Scientist: The target is a putative transcriptional regulator from Nonomuraea. Our antibody Fv sits against a site of helices and adjoining loops.

The target sequence is MSSDQPEPVVPRWTFLTHHARVLLEIARDPEARVRDVAAGIGITERTVQTIVKDLHEAGYLTRERIGRRNHYKLNPDQHFRYPTEADMPVRRLIDMFAERDLHNSP

The starting design is VH: EVQLVESGGDLVKPGGSLKLSCAASGFTISKYAMSWVRQTPDKRLEWVATINSRRGTTYYPDTVKGRFTISRDNAKNTLYLQMSSLKSEDTAMYYCTRSLGKPPYWGIFFLYWGQGTSVTVSS VL: NIMMTQSPSSLAVSAGEKVTMNCKSSQSLQSKVVSHSDLAWYQQKPGQSPKLLIYWASRRASGVPDRFTGSGSGTDFTLTISSVQTEDLAVYYCHQSVDKPSLTFGGGTKLEIK

Computed backbone of the complex, before any changes:
């Protein structure tokens, strides 16, 4: 983030966590670089790396090294973690944004 | 209005080289996956190359890998296909295409097509 | 690579008739990420560039008439035209994009109007 301009106002809370946003960015590009994910969301690269580690440990993705690039393999049939939605796979979250992205094409 | 206009198709001899251009208007090409698709004389459609929107990662089928290079010039809003070591089976109408949906997106669906530019590889 | 086979290769019908054409893939076209098949249908009228009709196997692209319906999942897909119009004279192609480094088309179905 550049410090030489005012940042946009960010709401005090949002419905999605950054874990969801990182998962979605990786779903969009399984070869995403940490810096690109960070820039797309507006968070630090260190925060992205922490989130990727959390997602990996919880079983939502694995990372392979293919040459000099990372490649992510998602496990979208892995369920949400909190009890109220634990019977649902995270694929449902991904579907919601994929449908919007294609529906709202100019 | 989205428009794609191909140019640079020509008659070339086997082993020759050719560079195709696609001038895009009505959108910013770096924000979409852009592709070349060709149609051979028997009317079959073949995907030739894709350049991804974000990092510009490129993808090719084995039939052209190592011989063709897709690229773009974002300042000119123009897509290119550099073809080398041309063969008679490369004879086709070459179409420039833009994907449905802005990146990131979910599958490659060719929404906008240019009119095509004709390439003939013949002795 | 995923092989795409279309049938029939050609057919002729009268205006107003229902037409069904098929597309079969050598592997499942289920997206690895979303709950959709990465299967599209294209229409190419004589002398024109191809036009996207259907994406995700069953979603009509903007401006496509309701008489065009895509269906199917897995490896078997169908394009149906409920009441063929004279302007529907075209070749119809299916296309898969489930394997991002490999995008393949079917051989096409030529529709003629008597």
């Amino acid at each position: 983030m550049s410090s030489d301009q005012p940042e946009p106002v960010v709401p005090r809370w949002t419905f999605l966590t950054h874990h969801a946003r990182v998962l979605l960015e990786i779903a969009r590009d399984p070869e995403a670089r940490v810096r690109d994910v960070a820039a797309g969301i507006g968070i630090t690269e260190r925060t992205v790396q922490t989130i990727v580690k959390d997602l990996h440990e919880a079983g939502y993705l694995t990372r392979e090294r293919i040459g000099r690039r990372n490649h992510y393999k998602l496990n979208p049939d892995q369920h949400f973690r909190y009890p109220t939605e634990a019977d649902m796979p995270v694929r449902r979250l991904i579907d919601m944004f994929a449908e919007r992205d294609l529906h709202n094409s100019p | 209005e989205v428009q794609l206009v191909e140019s640079g198709g020509d008659l070339v001899k086997p082993g020759g080289s050719l560079k195709l251009s696609c001038a895009a208007s009505g959108f910013t090409i770096s924000k979409y996956a852009m592709s070349w698709v060709r149609q051979t004389p028997d009317k079959r459609l073949e995907w030739v190359a894709t350049i991804n929107s974000r990092r510009g990662t490129t993808y090719y089928p084995d039939t052209v890998k190592g011989r063709f290079t897709i690229s773009r010039d974002n300042a000119k809003n123009t897509l290119y296909l550099q073809m080398s070591s041309l063969k008679s089976e490369d004879t086709a109408m070459y179409y420039c295409t833009r994907s449905l949906g802005k990146p990131p997106y979910w599958g490659i669906f060719f929404l906008y097509w240019g009119q095509g530019t004709s390439v003939t590889v013949s002795s | 690579n995923i092989m795409m086979t279309q049938s029939p290769s050609s057919l002729a019908v009268s205006a107003g008739e229902k037409v069904t054409m098929n597309c079969k893939s050598s592997q499942s076209l289920q997206s690895k990420v979303v709950s959709h098949s990465d299967l599209a249908w294209y229409q190419q009228k004589p002398g024109q560039s191809p036009k996207l009709l259907i994406y995700w196997a069953s979603r009509r692209a903007s401006g496509v008439p309701d008489r065009f319906t895509g269906s199917g999942s897995g490896t078997d897909f169908t394009l149906t035209i409920s009441s063929v119009q004279t302007e529907d004279l075209a070749v119809y192609y299916c296309h898969q994009s489930v394997d991002k480094p490999s995008l393949t088309f079917g051989g096409g179905t030529k529709l003629e109007i008597k």

Colleague: Structures and effects here are all computed by a prediction model, not measured. Numbering is sequential along each chain. Binder residues are marked VH or VL; the rest are the target's.

Scientist: With the starting design as the template, take VH F109L + VL V33T. The phenylalanine rests on L102; the valine touches I94 and hydrogen-bonds to R91 through its backbone. Does this help or harm predicted binding?

Colleague: It harms it greatly, and no reliable pose emerges. Losing the ring or adding polarity beside I94 could weaken hydrophobic packing.

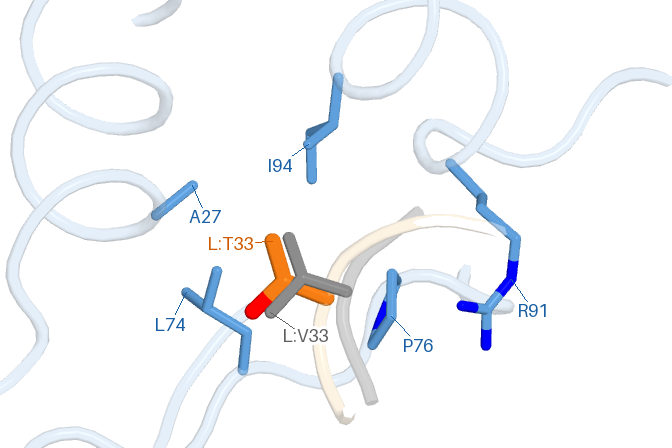
VL V33T near the target's R91 and I94, with old side chains gray, new ones orange and target residues blue. Each close-up shows one of several predicted models, with close polar atoms joined by dashes; the description keeps to bonds found in a majority of the models.

Scientist: VH T57 only grazes E31 and R69. Do the predictions favor or disfavor VH T57H?

Colleague: Neither. Histidine hydrogen-bonds to both, but exposed polar bonds may gain little over bonds to water.

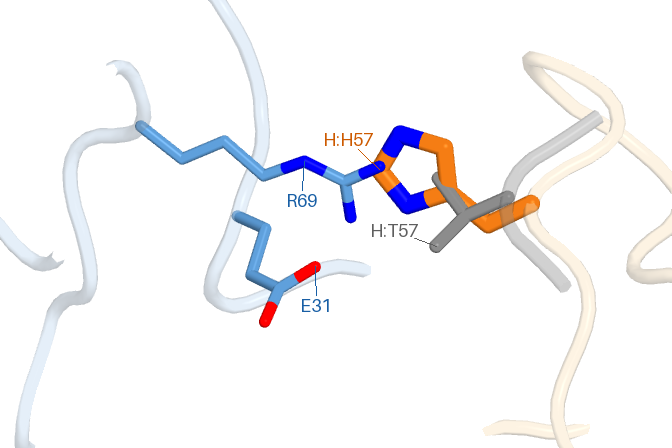
VH T57H with the target's E31 and R69.

Scientist: In VH L100R + VH P104A + VL V34I, the leucine touches L102, the proline has no steady partner, and the valine contacts R91, I94 and D95. Is stronger binding predicted?

Colleague: No, it appears comparable. Arginine bonds to L102's backbone, alanine stays unengaged, and isoleucine keeps the R91 bond while shifting its packing to A98. These trades may cancel.

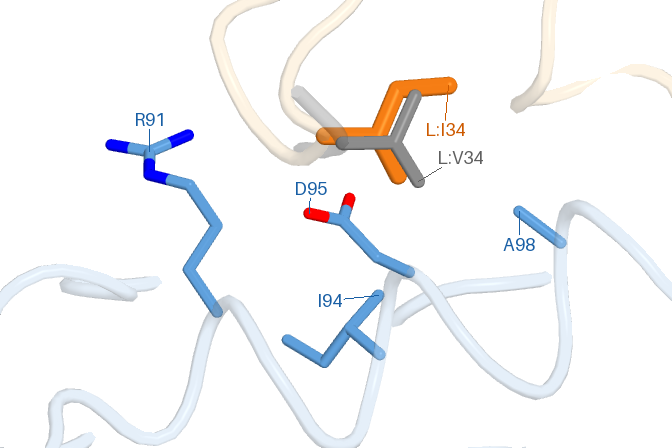
VL V34I with the target's R91, I94, D95 and A98.

Scientist: In which direction does VL V34I alone, at that same valine, push predicted binding?

Colleague: It stays put. Isoleucine retains valine's contacts and reaches A98, so the extra carbon seems tolerated but unnecessary.

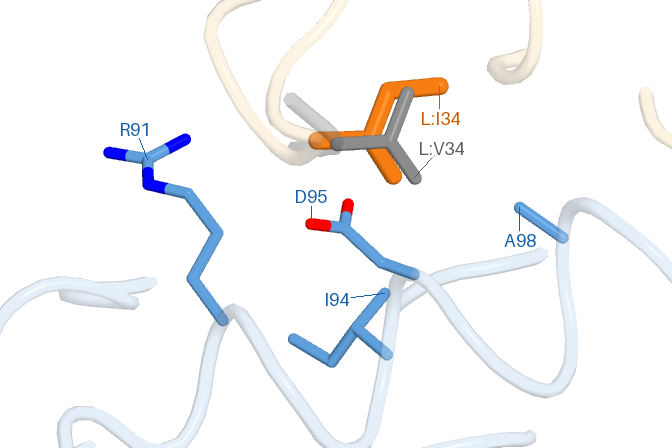
VL V34I among the target's R91, I94, D95 and A98.

Scientist: VH R55 forms a salt bridge with D29, bonds to E31's backbone and touches R33 and D36. VL V33 meets R91 and I94. Is VH R55L + VL V33F expected to help or harm?

Colleague: To harm, severely, leaving no dependable pose. Leucine cannot pair with D29, and phenylalanine may crowd its neighbors; either could be responsible.

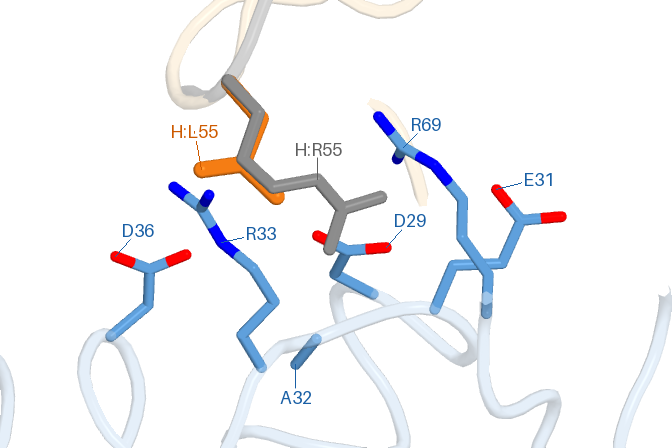
VH R55L overlaid on the template's pose, near the target's D29, E31, R33 and D36.

Scientist: Consider VH L100Y + VL V33E + VL S35N. The leucine touches L102, the valine R91 and I94, and the serine bonds to D95 through backbone and side chain. Is binding favored in the model?

Colleague: It is strongly disfavored, and the pose is uncertain. Charge beside I94 or disturbed bonding to D95 might explain it, though tyrosine could contribute.

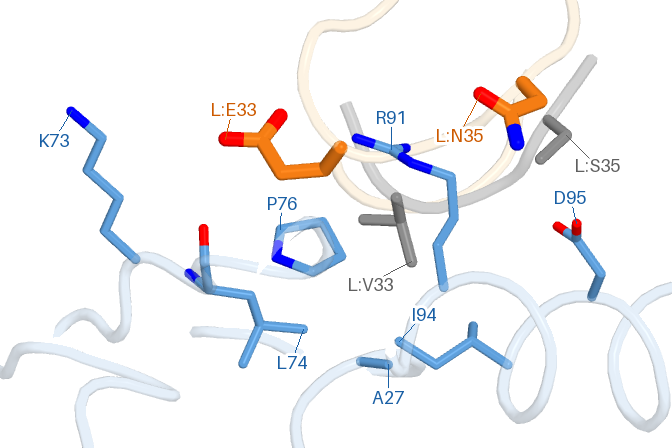
VL V33E + VL S35N overlaid on the template's pose, near the target's R91, I94 and D95.

Scientist: VH R54Y + VL V33D + VL S35N changes that valine and serine, plus an arginine paired with E25. Is it predicted to bind more strongly?

Colleague: No, far more weakly, with no trustworthy pose. Tyrosine cannot form the salt bridge, and aspartate may suit I94 poorly, but the effects are inseparable.

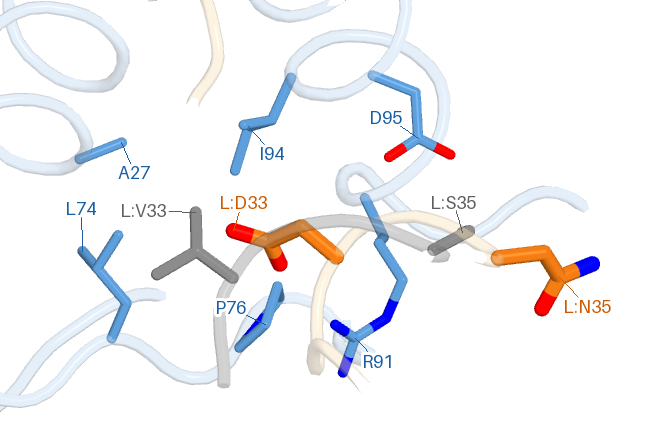
VL V33D + VL S35N overlaid on the template's pose, near the target's R91, I94 and D95.

Scientist: VH Y105 just brushes R28. Which way does VH Y105S move predicted binding?

Colleague: Upward, and this becomes the template. Serine packs against R28 and bonds to the backbones of A27 and R28. Its smaller size probably lets CDR-H3 settle closer.

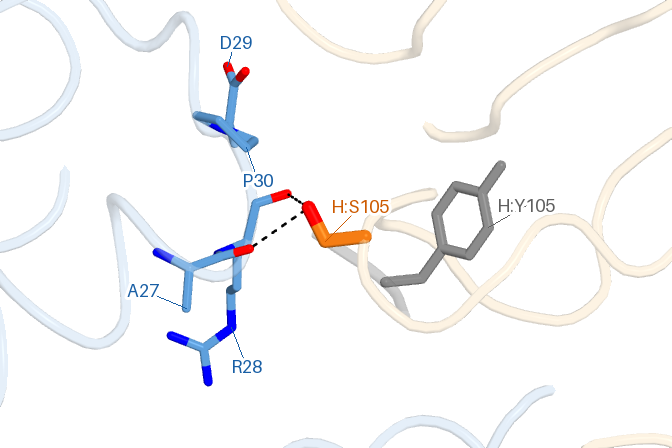
VH Y105S near the target's A27 and R28, with the old binder overlaid on the new pose.

Scientist: VH F109L + VL V34A + VL S35D alters residues touching L102, R91 and D95, the serine bonding to that aspartate. Is that predicted to help or harm?

Colleague: It harms badly; the model finds no convincing pose. Aspartate could repel D95, while the two smaller side chains offer less packing.

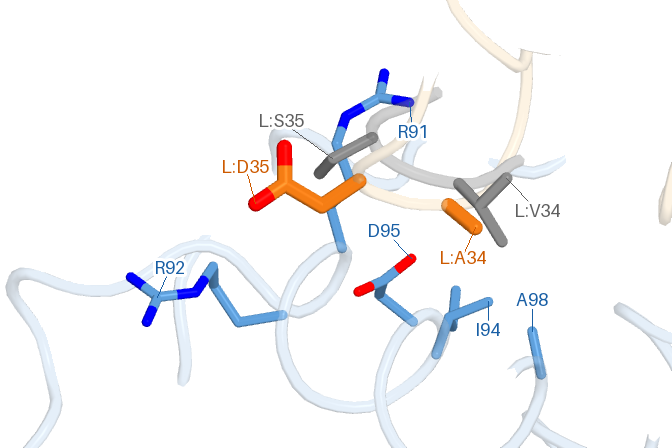
VL V34A + VL S35D near the target's R91, I94 and D95.

Scientist: Next is VH F109R + VL V33W + VL Y55W. Both original aromatics lie against L102, and the valine's backbone bonds to R91. Do the predictions favor it?

Colleague: They disfavor it heavily, and the pose is unresolved. Charge beside L102 or crowding by either tryptophan is a plausible cause.

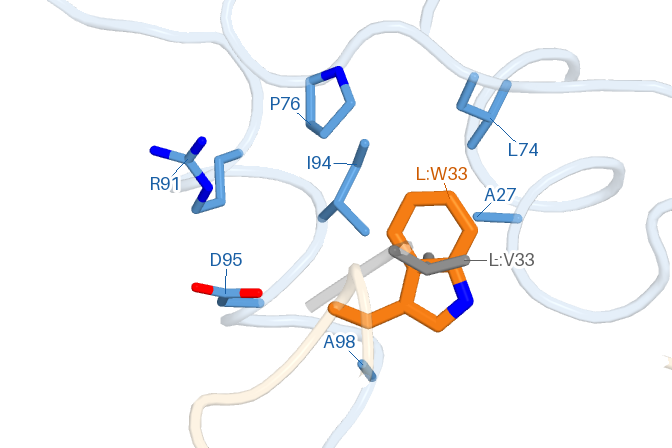
VL V33W near the target's L74, R91 and I94.

Scientist: In this template VH T57 hydrogen-bonds to E31. Is VH T57H now predicted to bind more strongly?

Colleague: No, it appears comparable. Histidine contacts both E31 and R69, but may partly just replace what threonine supplies.

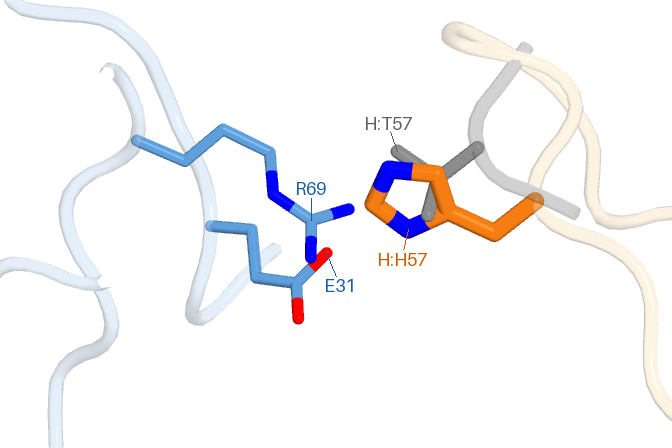
VH T57H beside the target's E31 and R69.

Scientist: VH T57H + VL V33L changes that threonine and the valine bonded to R91. Where does predicted binding go?

Colleague: Upward, and both replacements enter the template. Histidine bonds to E31 and R69, leucine keeps the R91 backbone bond, and VH W106 gains packing against D101. Since histidine alone is neutral, leucine or the pairing seems responsible, though the contacts don't clearly show why.

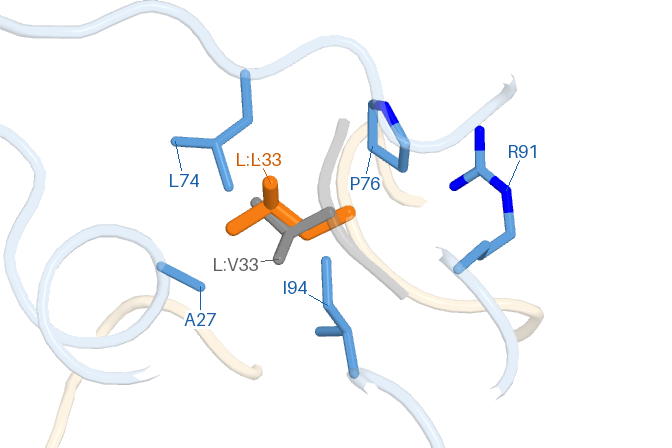
VL V33L near the target's L74, R91 and I94.

Scientist: For VH K102R + VH P103S, the lysine skims the target's S105 and the proline rests on R28. Tell me plainly the predicted effect.

Colleague: It helps, and both carry forward. Arginine has no steady partner here, while serine keeps the packing and bonds to R28's backbone. That bond, which proline cannot donate, may contribute, but neither replacement is isolated.

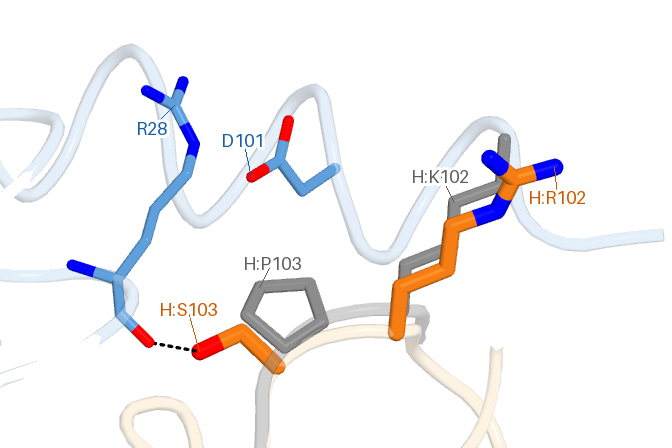
VH K102R + VH P103S with the target's R28 and D101.

Scientist: VL S31 scarcely reaches R91. Does VL S31Y favor or disfavor modelled binding?

Colleague: It disfavors it sharply. Tyrosine finds no steady partner, and VL L33 and VL V34 lose their backbone bonds to R91. The bulky ring probably reshapes CDR-L1.

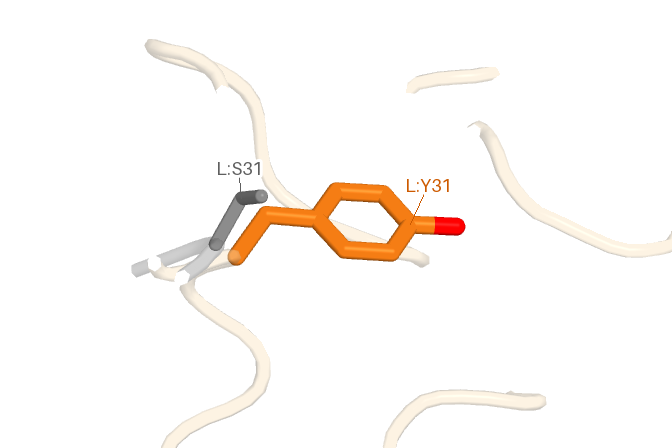
VL S31Y, with no target residue close enough to be drawn.

Scientist: In VH Y32R + VL K32S + VL R59T, the tyrosine grazes the target's S105 and P106, the lysine's backbone bonds to R91, and the original arginine pairs with E99. Is stronger binding predicted?

Colleague: Yes, and all three join the template. The new arginine bonds to the backbone of the target's S105, serine preserves the R91 bond, and threonine gives up the salt bridge. Gripping the target's tail, or removing positive charge near R91, may outweigh that loss.

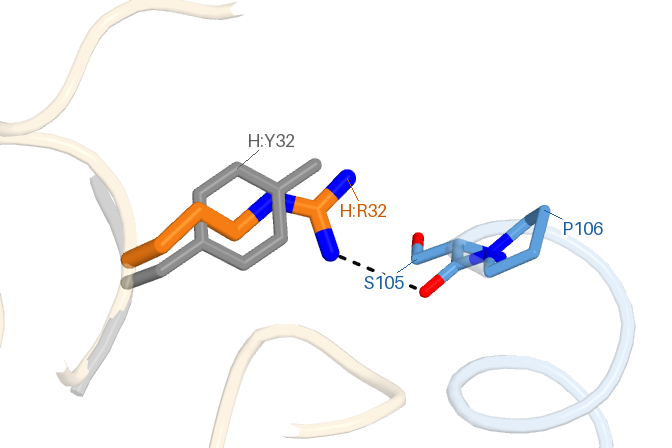
VH Y32R with the target's S105 and P106.

Scientist: VH H57 bonds to E31 and R69. VH W106 lies against A27, R28, I94, A98, D101 and L102, also bonding to D101. In which direction does VH H57E + VH W106M push predicted binding?

Colleague: Steeply downward, so the template stays. Glutamate faces the like-charged E31, and methionine retains only A27, R28 and A98. Repulsion and a less filled pocket could both matter.

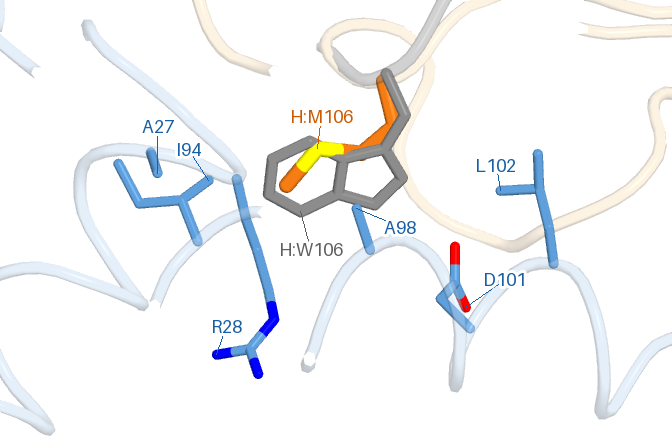
VH W106M with the target's A27, R28, I94, A98, D101 and L102.

Scientist: Which design is best overall?

Colleague: The one with VH Y32R + VH T57H + VH K102R + VH P103S + VH Y105S + VL K32S + VL V33L + VL R59T. It has a confident pose and far better predicted binding than the start.

Its sequence is VH: EVQLVESGGDLVKPGGSLKLSCAASGFTISKRAMSWVRQTPDKRLEWVATINSRRGHTYYPDTVKGRFTISRDNAKNTLYLQMSSLKSEDTAMYYCTRSLGRSPSWGIFFLYWGQGTSVTVSS VL: NIMMTQSPSSLAVSAGEKVTMNCKSSQSLQSSLVSHSDLAWYQQKPGQSPKLLIYWASTRASGVPDRFTGSGSGTDFTLTISSVQTEDLAVYYCHQSVDKPSLTFGGGTKLEIK

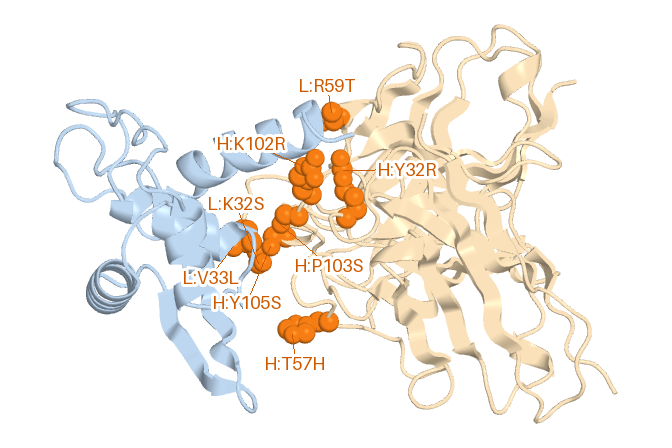
The final complex, target pale blue and binder pale orange, with side chains that differ from the start as orange spheres.

Scientist: What does this target want from a binder?

Colleague: The predictions favor an aromatic core: VH W106 between A27 and A98, with VH F109, VL Y55 and VL W56 around L102. Arginines at VH 54 and 55 meet E25, D29 and D36. Serines at VH 103 and 105 reach the backbone around R28, while VH R32 holds the target's tail.

They also favor a CDR-L1 that presents its backbone to R91, with serine at VL 31, aliphatic side chains at VL 33 and 34, and VL S35 bonding to D95. The clearest thing to avoid is tyrosine at VL 31. Acids facing E31 or D95, polar or aromatic residues at VL 33, and replacing the core aromatics or the CDR-H2 arginines also look unfavorable, although that evidence comes only from combined replacements.